How does a small helical protein grip a surface where greasy side chains, exposed backbone and charged groups lie side by side? This site on 2-hydroxychromene-2-carboxylate isomerase from Alphaproteobacteria poses that problem to an 88-residue minibinder. Covering nonpolar surface pays, but polar groups that lose their water need new partners.

Target sequence: MSKTVDFIFDFASPNAYLVHKIVPEIEARTGASFNYIPCLLGGIFKATGNQAPMIAFGDIKNKPEYEALEMQRFIARHNLTDFKMNPHFPVISLMLVRGALVAERDGYLMKYIDAMVDAMWEQGLKLDDPEVLHKAYADAGFDADKIMTDMSDDAIKAKLMENTNAAVARGAFGIPTFFVGDEIFFGKERLGQVEDMLA

Starting binder: DDDEDRKRKIKEMAKEFEKLMDRLEKELEELFDSNDNADFVELIELAMKFLKELKRLFKEFGFNPKDQLRFLQKFAYEADFLLFEIQN

Here is the predicted structure of the unmutated complex.
Amino acid sequence: MSKTVDFIFDFASPNAYLVHKIVPEIEARTGASFNYIPCLLGGIFKATGNQAPMIAFGDIKNKPEYEALEMQRFIARHNLTDFKMNPHFPVISLMLVRGALVAERDGYLMKYIDAMVDAMWEQGLKLDDPEVLHKAYADAGFDADKIMTDMSDDAIKAKLMENTNAAVARGAFGIPTFFVGDEIFFGKERLGQVEDMLA
Amino acid sequence: DDDEDRKRKIKEMAKEFEKLMDRLEKELEELFDSNDNADFVELIELAMKFLKELKRLFKEFGFNPKDQLRFLQKFAYEADFLLFEIQN
């Protein structure tokens, strides 16, 4: 029986993009499956009193430079050279995450995540502009009108709230967060420990 | 001295940021209440207007890019939450 990792995911997190790019090789090595759970990072922060890293420790001498170095090391180690910081940052992710739940309902979540995480962190698109988002959906081969309409459905809104609240109830305080059974792991730097659990 | 001046500017900006976010929340509520089924796009555009105002405050305070980034990240996550909350 294959093991499953629950992966708390939001397009707002560049670390979630970096993890997403590594997931296929972890799955190939372990036979495990990553179950992506779209959540709203801003909702997790609000519910837990957490803050973005630059808010929480941006005033600590040397620490921001070290965090940047850690990210560069991860990119170099995994040859993730297509990553680029979105030039429109900050990009509000609510439409993207709701769209992921439409895609999940309609049976194409992983195709949606693949396309849209690249649109955010490789193509650097302004995905909180509805015209840009619509075109990005169409260019990726999705039914853009349907996604844009259905992301406002009450069931989709409720599902995002449920996912976000459930992640917090399980102990999440940020993204990326992983659950293997009852064990919680936070951050891309914990992927080695996550993989050890899957061995 | 420069470190003390920077800390004072960050503290002053934190107060202005709080006021900005309170105003955003109030204006989102008013837009949502005054327009039955206010279009999600209209709510997003209002949030973007406030992001523009935040960027203007960076110029006024003379913030370097690292200090700007802390407030930009905070805006993105708090605006996402406000938009999520007003519609649920």
């Amino acid at each position: 029986m294959s093991k499953t990792v629950d992966f708390i995911f939001d397009f707002a997190s560049p670390n979630a993009y970096l993890v997403h790019k590594i997931v296929p090789e972890i799955e190939a090595r372990t036979g495990a499956s990553f179950n992506y759970i779209p959540c709203l990072l801003g909702g997790i922060f609000k519910a837990t009193g957490n803050q973005a890293p630059m808010i929480a420790f941006g005033d600590i001498k040397n620490k921001p430079e070290y965090e940047a170095l850690e990210m560069q090391r991860f990119i170099a180690r995994h040859n993730l050279t297509d990553f680029k910081m979105n030039p429109h940052f900050p990009v509000i992710s609510l439409m993207l995450v709701r769209g992921a739940l439409v895609a999940e309902r309609d049976g194409y979540l992983m195709k949606y995540i693949d396309a849209m995480v690249d649109a955010m962190w490789e193509q650097g698109l302004k995905l909180d502009d509805p015209e840009v988002l619509h075109k990005a959906y169409a260019d990726a081969g999705f039914d853009a009108d349907k996604i844009m309409t259905d992301m406002s459905d009450d069931a989709i809104k409720a599902k995002l709230m449920e996912n976000t609240n459930a992640a917090v109830a399980r102990g999440a305080f940020g993204i990326p967060t992983f659950f293997v059974g009852d064990e919680i792991f936070f951050g891309k730097e914990r992927l080695g420990q996550v993989e050890d659990m899957l061995a | 001295d420069d470190d003390e001046d920077r800390k004072r500017k960050i503290k002053e900006m934190a107060k202005e940021f709080e006021k900005l976010m309170d105003r955003l929340e109030k204006e989102l509520e008013e837009l949502f209440d005054s327009n039955d089924n206010a279009d999600f796009v209209e709510l997003i555009e209002l949030a973007m207007k406030f992001l523009k105002e935040l960027k203007r405050l960076f110029k006024e305070f003379g913030f370097n890019p690292k200090d700007q980034l802390r407030f930009l990240q905070k805006f993105a996550y708090e605006a996402d939450f406000l938009l999520f909350e007003i519609q649920n």

All structures and outcomes here are computed rather than measured, with each change judged from a predicted interface. Mutations always refer to the binder, and target residues are labelled as such. Each design is built on the working design, the best so far, which is initially the starting binder.

## Design 1

Would swapping the working design for R70L/D80Y/F84I improve predicted binding?

Result: No, it is a large setback, and the binder cannot be placed reliably. In the start, R70 pairs with target D59, D80 hydrogen-bonds to target S93 and L94, and F84 lies against target L40, L94, L160 and M161. Tyrosine may be too bulky to replace D80, though all three mutations disturb helix 3 contacts.

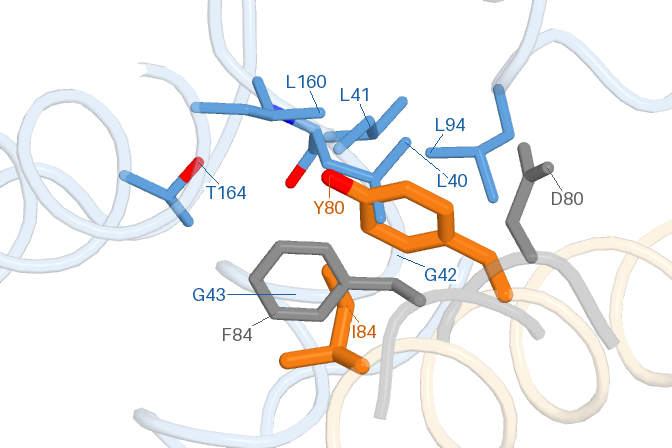
D80Y/F84I overlaid on the earlier pose, with old side chains gray, new ones orange and target residues, including L40, L94 and L160, blue. Here and below, any dashes link polar atoms that lie close in one sampled model; a bond that most other predictions lack is treated as absent in the text.

## Design 2

Would dropping A47M/L51I/R70L/N88G from the panel mean missing a better binder?

Result: No, drop it; predicted binding declines. Originally A47 grazes target I92, L51 meets target P90, R70 reaches target M54 and D59, and N88 touches target M161. The variant's placement is uncertain, so contacts cannot identify the cause.

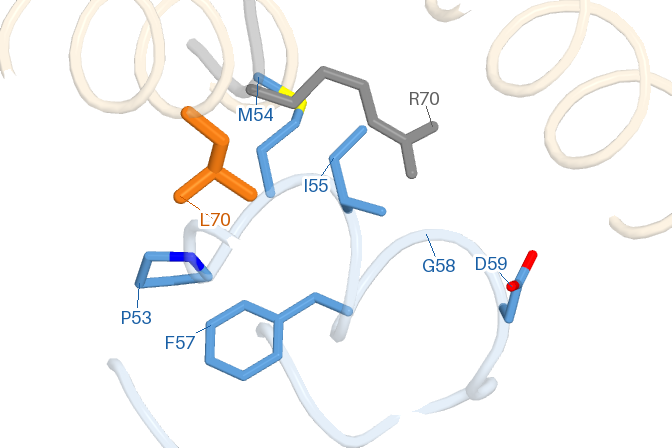
R70L beside target M54, I55 and D59.

## Design 3

What does I10S/R70L/Q73L/L83R do to binding?

Result: It greatly weakens predicted binding, leaving no dependable model of the complex. Beforehand, I10 only brushes target D59, Q73 rests on target M54 and F89, and L83 covers target I92. Arginine plausibly suits that nonpolar neighbour poorly, while R70L also removes a salt-bridging charge.

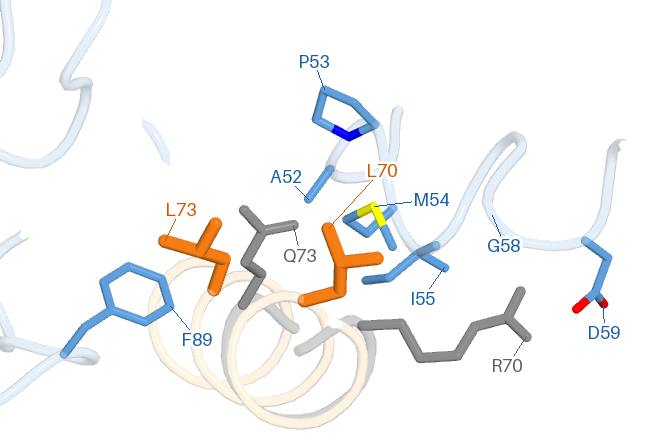
Q73L/R70L overlaid on the earlier pose near target M54, D59 and F89.

## Design 4

How should K66Y/L69I/F84K rank against the working design?

Result: Far below it in predicted binding, with no clear docking arrangement. K66 had paired with target E65, and L69 had touched target M54 and F89. F84K puts a charge where a ring sat among the target's leucines and methionine, a likely but unisolated penalty.

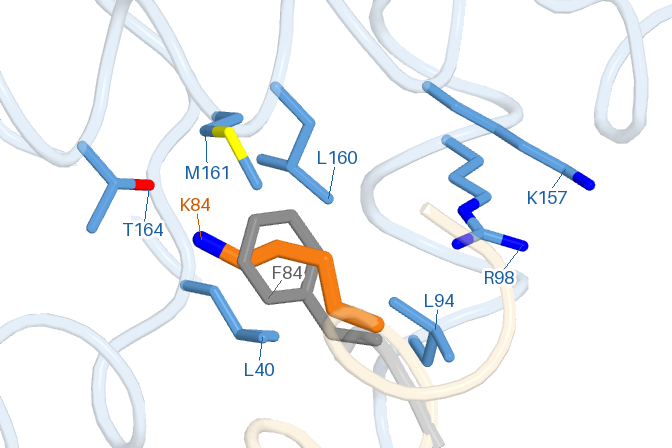
F84K among target L40, L94, L160 and M161.

## Design 5

Would replacing the working design with F40D/V41A improve predicted binding?

Result: Yes, it is an improvement and becomes the working design. On helix 2, F40 had contacted target L94, M95 and M151. D40 keeps the contact with target M95 and adds a salt bridge to target R98, while A41 touches target P130 as valine did. Elsewhere, L72 reaches target F89 and Q87 hydrogen-bonds to target K157. Pairing a charge at the edge of a greasy patch may outweigh the lost ring, although the two mutations are not tested separately.

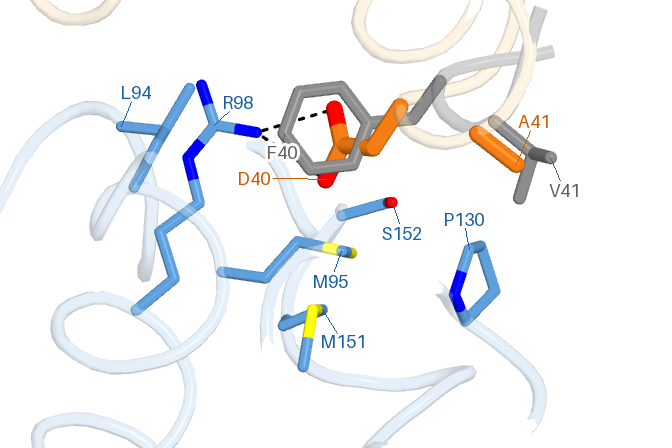
F40D/V41A near target M95, R98 and P130.

## Design 6

If F81Y/L83A were left off the panel, would a better binder be missed?

Result: No, modelled binding declines. Y81 retains phenylalanine's contact with target K46 and adds target G42 and G43. However, A83 gives up leucine's hold on target I92 and scarcely reaches target L94. Lost nonpolar coverage may explain the decline, even though I44 now meets target I92.

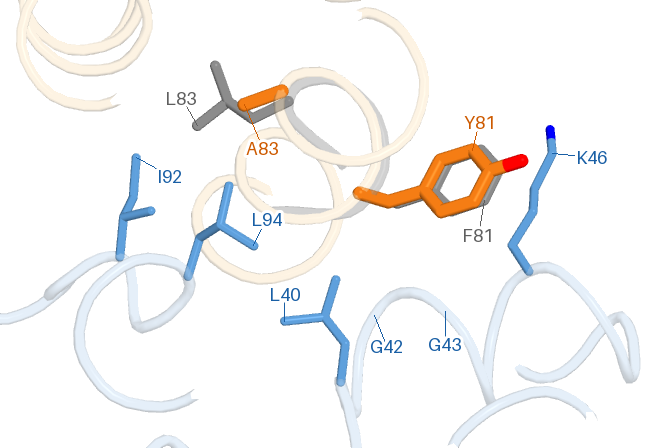
F81Y/L83A with target G42, G43, K46, I92 and L94.

## Design 7

What effect does Q68W/Y77M/D80W have on binding?

Result: Predicted binding weakens sharply, and no trustworthy pose emerges. Q68 had no regular partner, whereas Y77 lay against target L41, F45 and A52. Tryptophan cannot accept the hydrogen bonds that D80 took from the target backbone, which, alongside Design 1, suggests that large rings fit poorly at position 80.

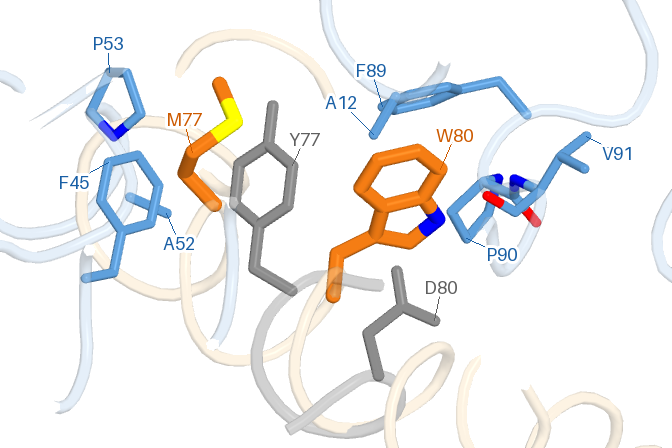
D80W/Y77M overlaid on the earlier pose, with target F45, A52, F89 and P90.

## Design 8

Where does M48L/R70N/F81Y/N88Q rank relative to the working design?

Result: About level in predicted binding, so it is not carried forward. L48 keeps target D128 but loses target I92, which I44 picks up. N70 adds a hydrogen bond to the backbone of target M54, Y81 again spreads over target G42 and G43, and Q88 stays on target M161. Extra contacts need not bring a net gain. The tolerance of F81Y here also points toward L83A as the liability in Design 6.

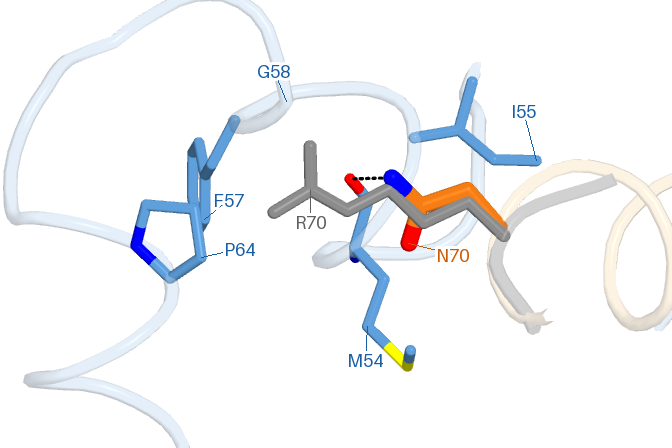
R70N beside target M54 and I55.

## Design 9

Would switching to A79P/L83K/N88F improve predicted binding?

Result: No, it is a major setback, with the binder's position unresolved. A79 and L83 had both rested on target I92, and N88 on target M161. Proline may distort helix 3, and lysine brings charge to a nonpolar contact; either could contribute.

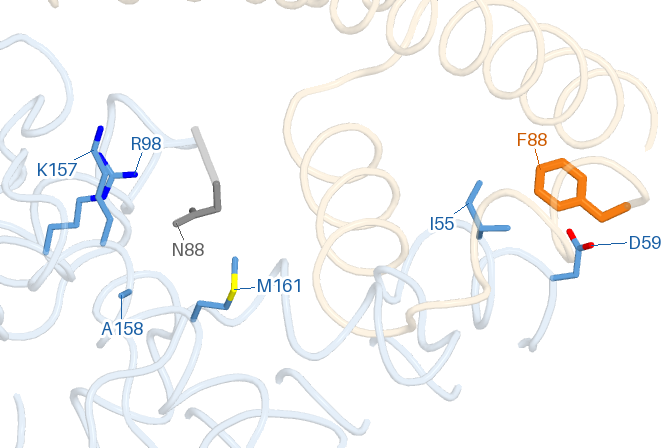
N88F overlaid on the earlier pose near target K157, A158 and M161.

## Design 10

Would discarding L69N/Y77F mean overlooking a better binder?

Result: No, it is predicted to bind about the same, and the working design stays. N69 only skims target F89, where leucine packed. F77 keeps tyrosine's contacts with target L41, F45 and A52 and adds target G42. Neither the leucine nor the tyrosine hydroxyl appears essential.

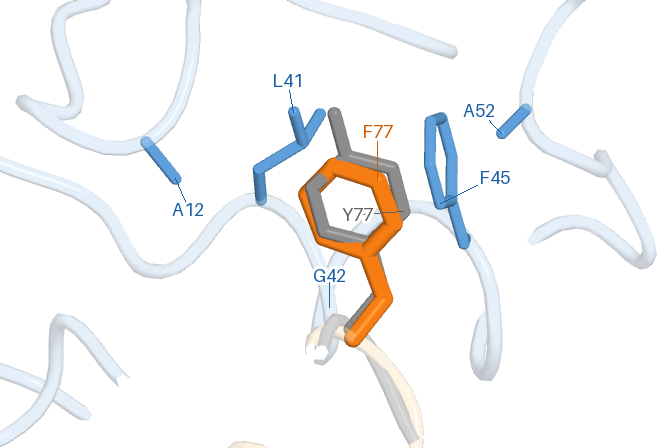
Y77F against target L41, G42, F45 and A52.

## Design 11

What does Y77N/D80N/L83M/F84L do to binding?

Result: It greatly strengthens predicted binding, and all four helix 3 mutations enter the working design. N77 sits on target G42 and F45, giving up target L41 and A52. N80 keeps target L40 and the backbone hydrogen bond to target L94, but loses those to target S93. M83 spans target I92 and L94, where leucine reached only the former, and L84 preserves the ring's contacts with target L40, L160 and M161.

Elsewhere, D40 gains target L94 and I44 gains target I92, while A79 leaves target I92 and Q87 loses its hydrogen bond to target R98. These exchanges do not explain so large a gain. Smaller side chains may let the helix seat better, and neutral N80 may cost less to bury than aspartate, but no single mutation can take the credit.

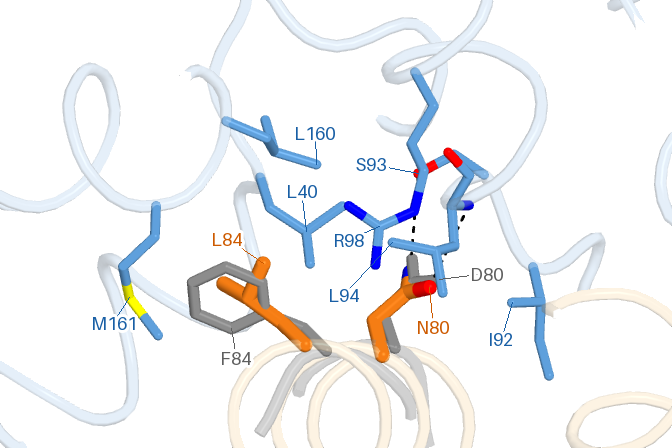
D80N/F84L with target L40, S93, L94, L160 and M161.

## Design 12

How should L51I/R70I/N88Q rank against the working design?

Result: Below it in predicted binding. I51 loses leucine's contact with target P90, and position 70 shifts from target M54 and G58 to target I55. Q88 gains a hydrogen bond to the backbone of target K157, apparently too little to compensate. Isoleucine branches nearer the backbone than leucine and may be the wrong shape to reach the proline.

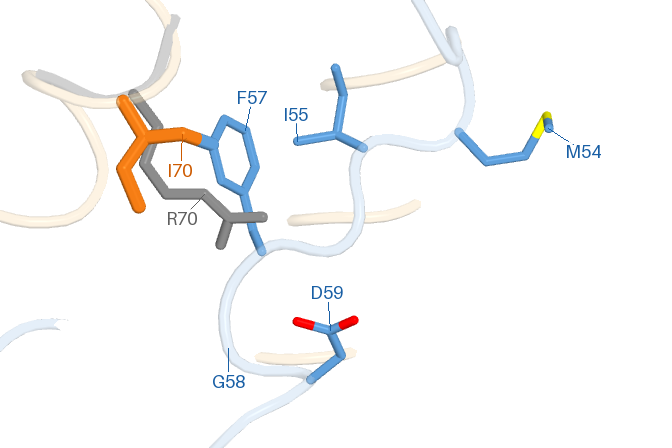
R70I near target M54, I55 and G58.

## Design 13

Would trading the working design for R6E/L51S improve predicted binding?

Result: No, it is a severe setback. On helix 1, R6E removes the salt bridge to target D59 and may introduce repulsion. S51 loses target P90, consistent with a need for nonpolar reach there. Contacts shift farther away too: D40 and M83 both leave target L94, although N80 now packs against it.

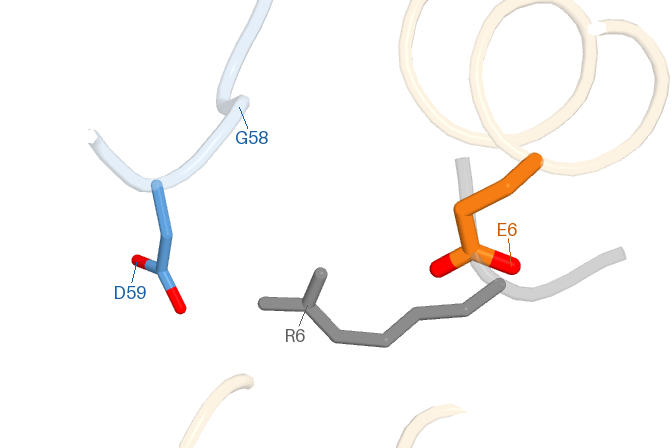
R6E near target G58 and D59.

## Design 14

Would dropping M48L/F81D/N88Q mean missing a better binder?

Result: Yes, keep it; it is predicted to bind better and becomes the working design. D81 retains phenylalanine's contacts with target G43 and K46 and forms a salt bridge with that lysine. Position 48 moves from target I92 to target D128, Q88 remains on target M161, and M83 loses target I92. Since M48L and N88Q also appear in the level Design 8, the new charge pair is the likeliest contributor, though the backgrounds differ and it is not isolated.

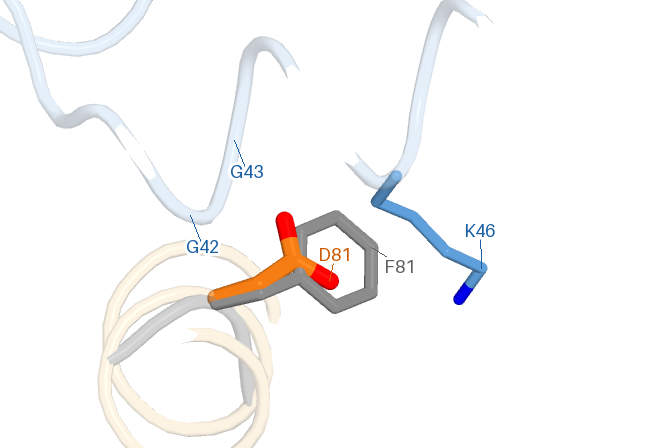
F81D beside target G42, G43 and K46.

## Design 15

How does L84K/Q87K affect binding?

Result: It weakens predicted binding drastically, and the complex cannot be modelled with confidence. L84 had nestled against target L40, L160 and M161, while Q87 hydrogen-bonded to target K157. As in Design 4, lysine at 84 probably resists burial, and K87 may repel the target's lysine.

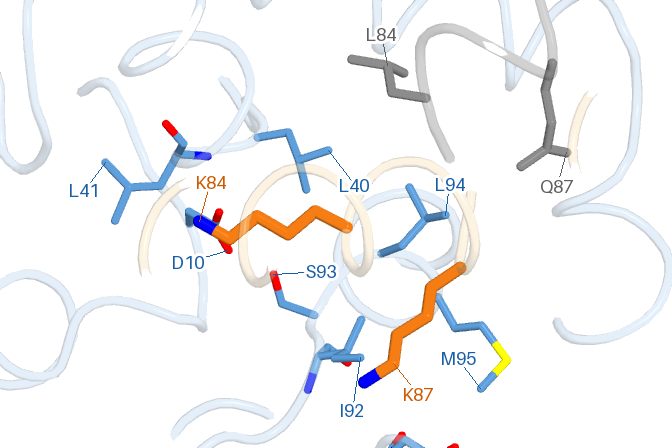
L84K/Q87K overlaid on the earlier pose, with target L40, I92, L94 and M95.

## Design 16

Where should L48F/Q73R/E78G/D81E stand relative to the working design?

Result: Far below it in predicted binding, without a reliable placement. Previously L48 touched target D128, Q73 lay on target F89, E78 brushed target Q51, and D81 paired with target K46. E81 keeps the charge, so an acid there is apparently not sufficient. The old contacts do not single out a cause.

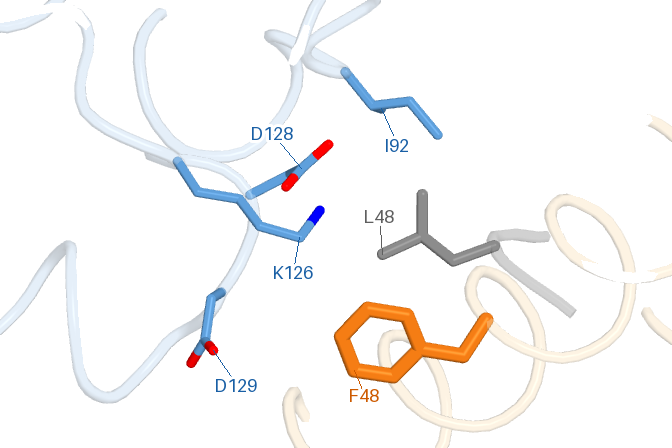
L48F overlaid on the earlier pose near target I92, K126 and D128.

## Design 17

Would adopting Q73K/D81Q improve predicted binding?

Result: No, it is a large setback, and the binding geometry is uncertain. Neutral Q81 cannot reproduce the salt bridge to target K46, and K73 puts a charge where glutamine met target F89. Like Design 16, this combines a cation at 73 with the loss of D81, so their effects remain entangled.

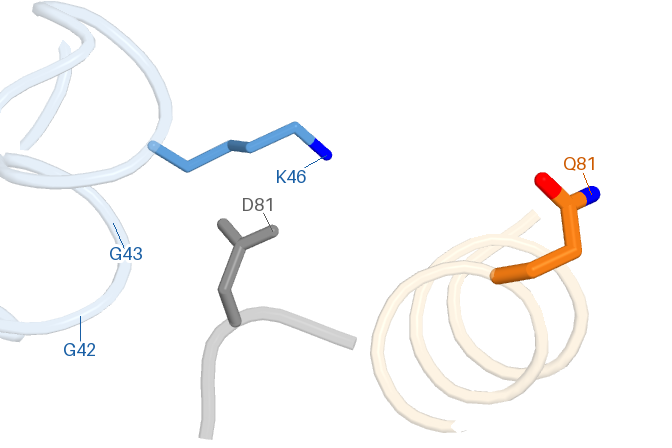
D81Q overlaid on the earlier pose beside target G42, G43 and K46.

## Design 18

Would omitting R70L/N77L/N80I/L84M cost the panel a better binder?

Result: No, drop it; predicted binding falls. L70 trades target G58 for target F57, L77 adds target L41, and M84 loses target L160. I80 packs more widely but cannot make asparagine's hydrogen bonds to target S93 and L94. The salt bridges from R6 and D81 also vanish, although E85 now pairs with target K46. Added grease seems a poor substitute for matched polar contacts.

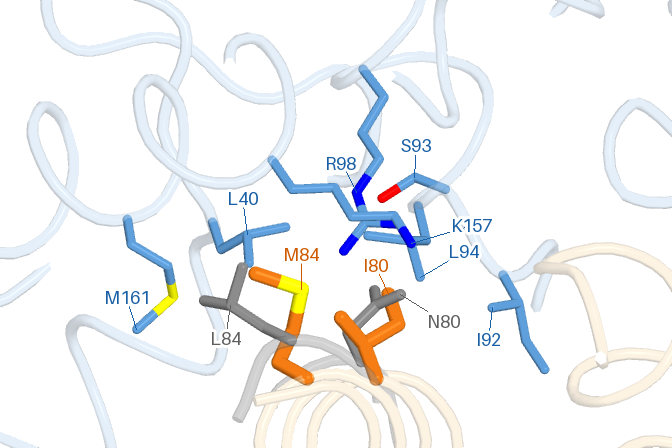
N80I/L84M among target L40, S93, L94 and M161.

## What the site asks for

Design 14 is the best overall, predicted to bind far better than the start and modelled with a confident interface. It carries F40D/V41A/M48L/Y77N/D80N/F81D/L83M/F84L/N88Q.

Final binder: DDDEDRKRKIKEMAKEFEKLMDRLEKELEELFDSNDNADDAELIELALKFLKELKRLFKEFGFNPKDQLRFLQKFANEANDLMLEIQQ

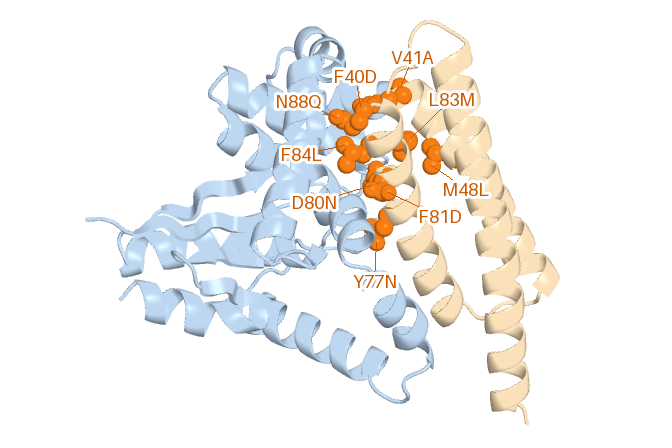
The whole final complex, with the target pale blue, the binder pale orange and side chains that differ from the start as orange spheres.

The predictions favor an interface carried by helix 3, with moderately sized side chains at its centre. These are asparagine at 77 against target G42 and F45, a compact hydrogen-bonding residue at 80 for target S93 and L94, methionine at 83 on target L94, and leucine at 84 against target L40, L160 and M161. Q73 covers target F89, while helix 2 supplies nonpolar I44 for target I92 and M95, and L51 for target P90.

Around that centre, they favor complementary charges: R6 with target D59, D40 with target R98, K66 with target E65, and D81 with target K46. They disfavor large rings at 80, positive charges at 73, 83 or 84, alanine at 83, isoleucine or serine at 51, an acid at 6, and proline within helix 3. Because every design changes several residues, each preference is an inference from combinations.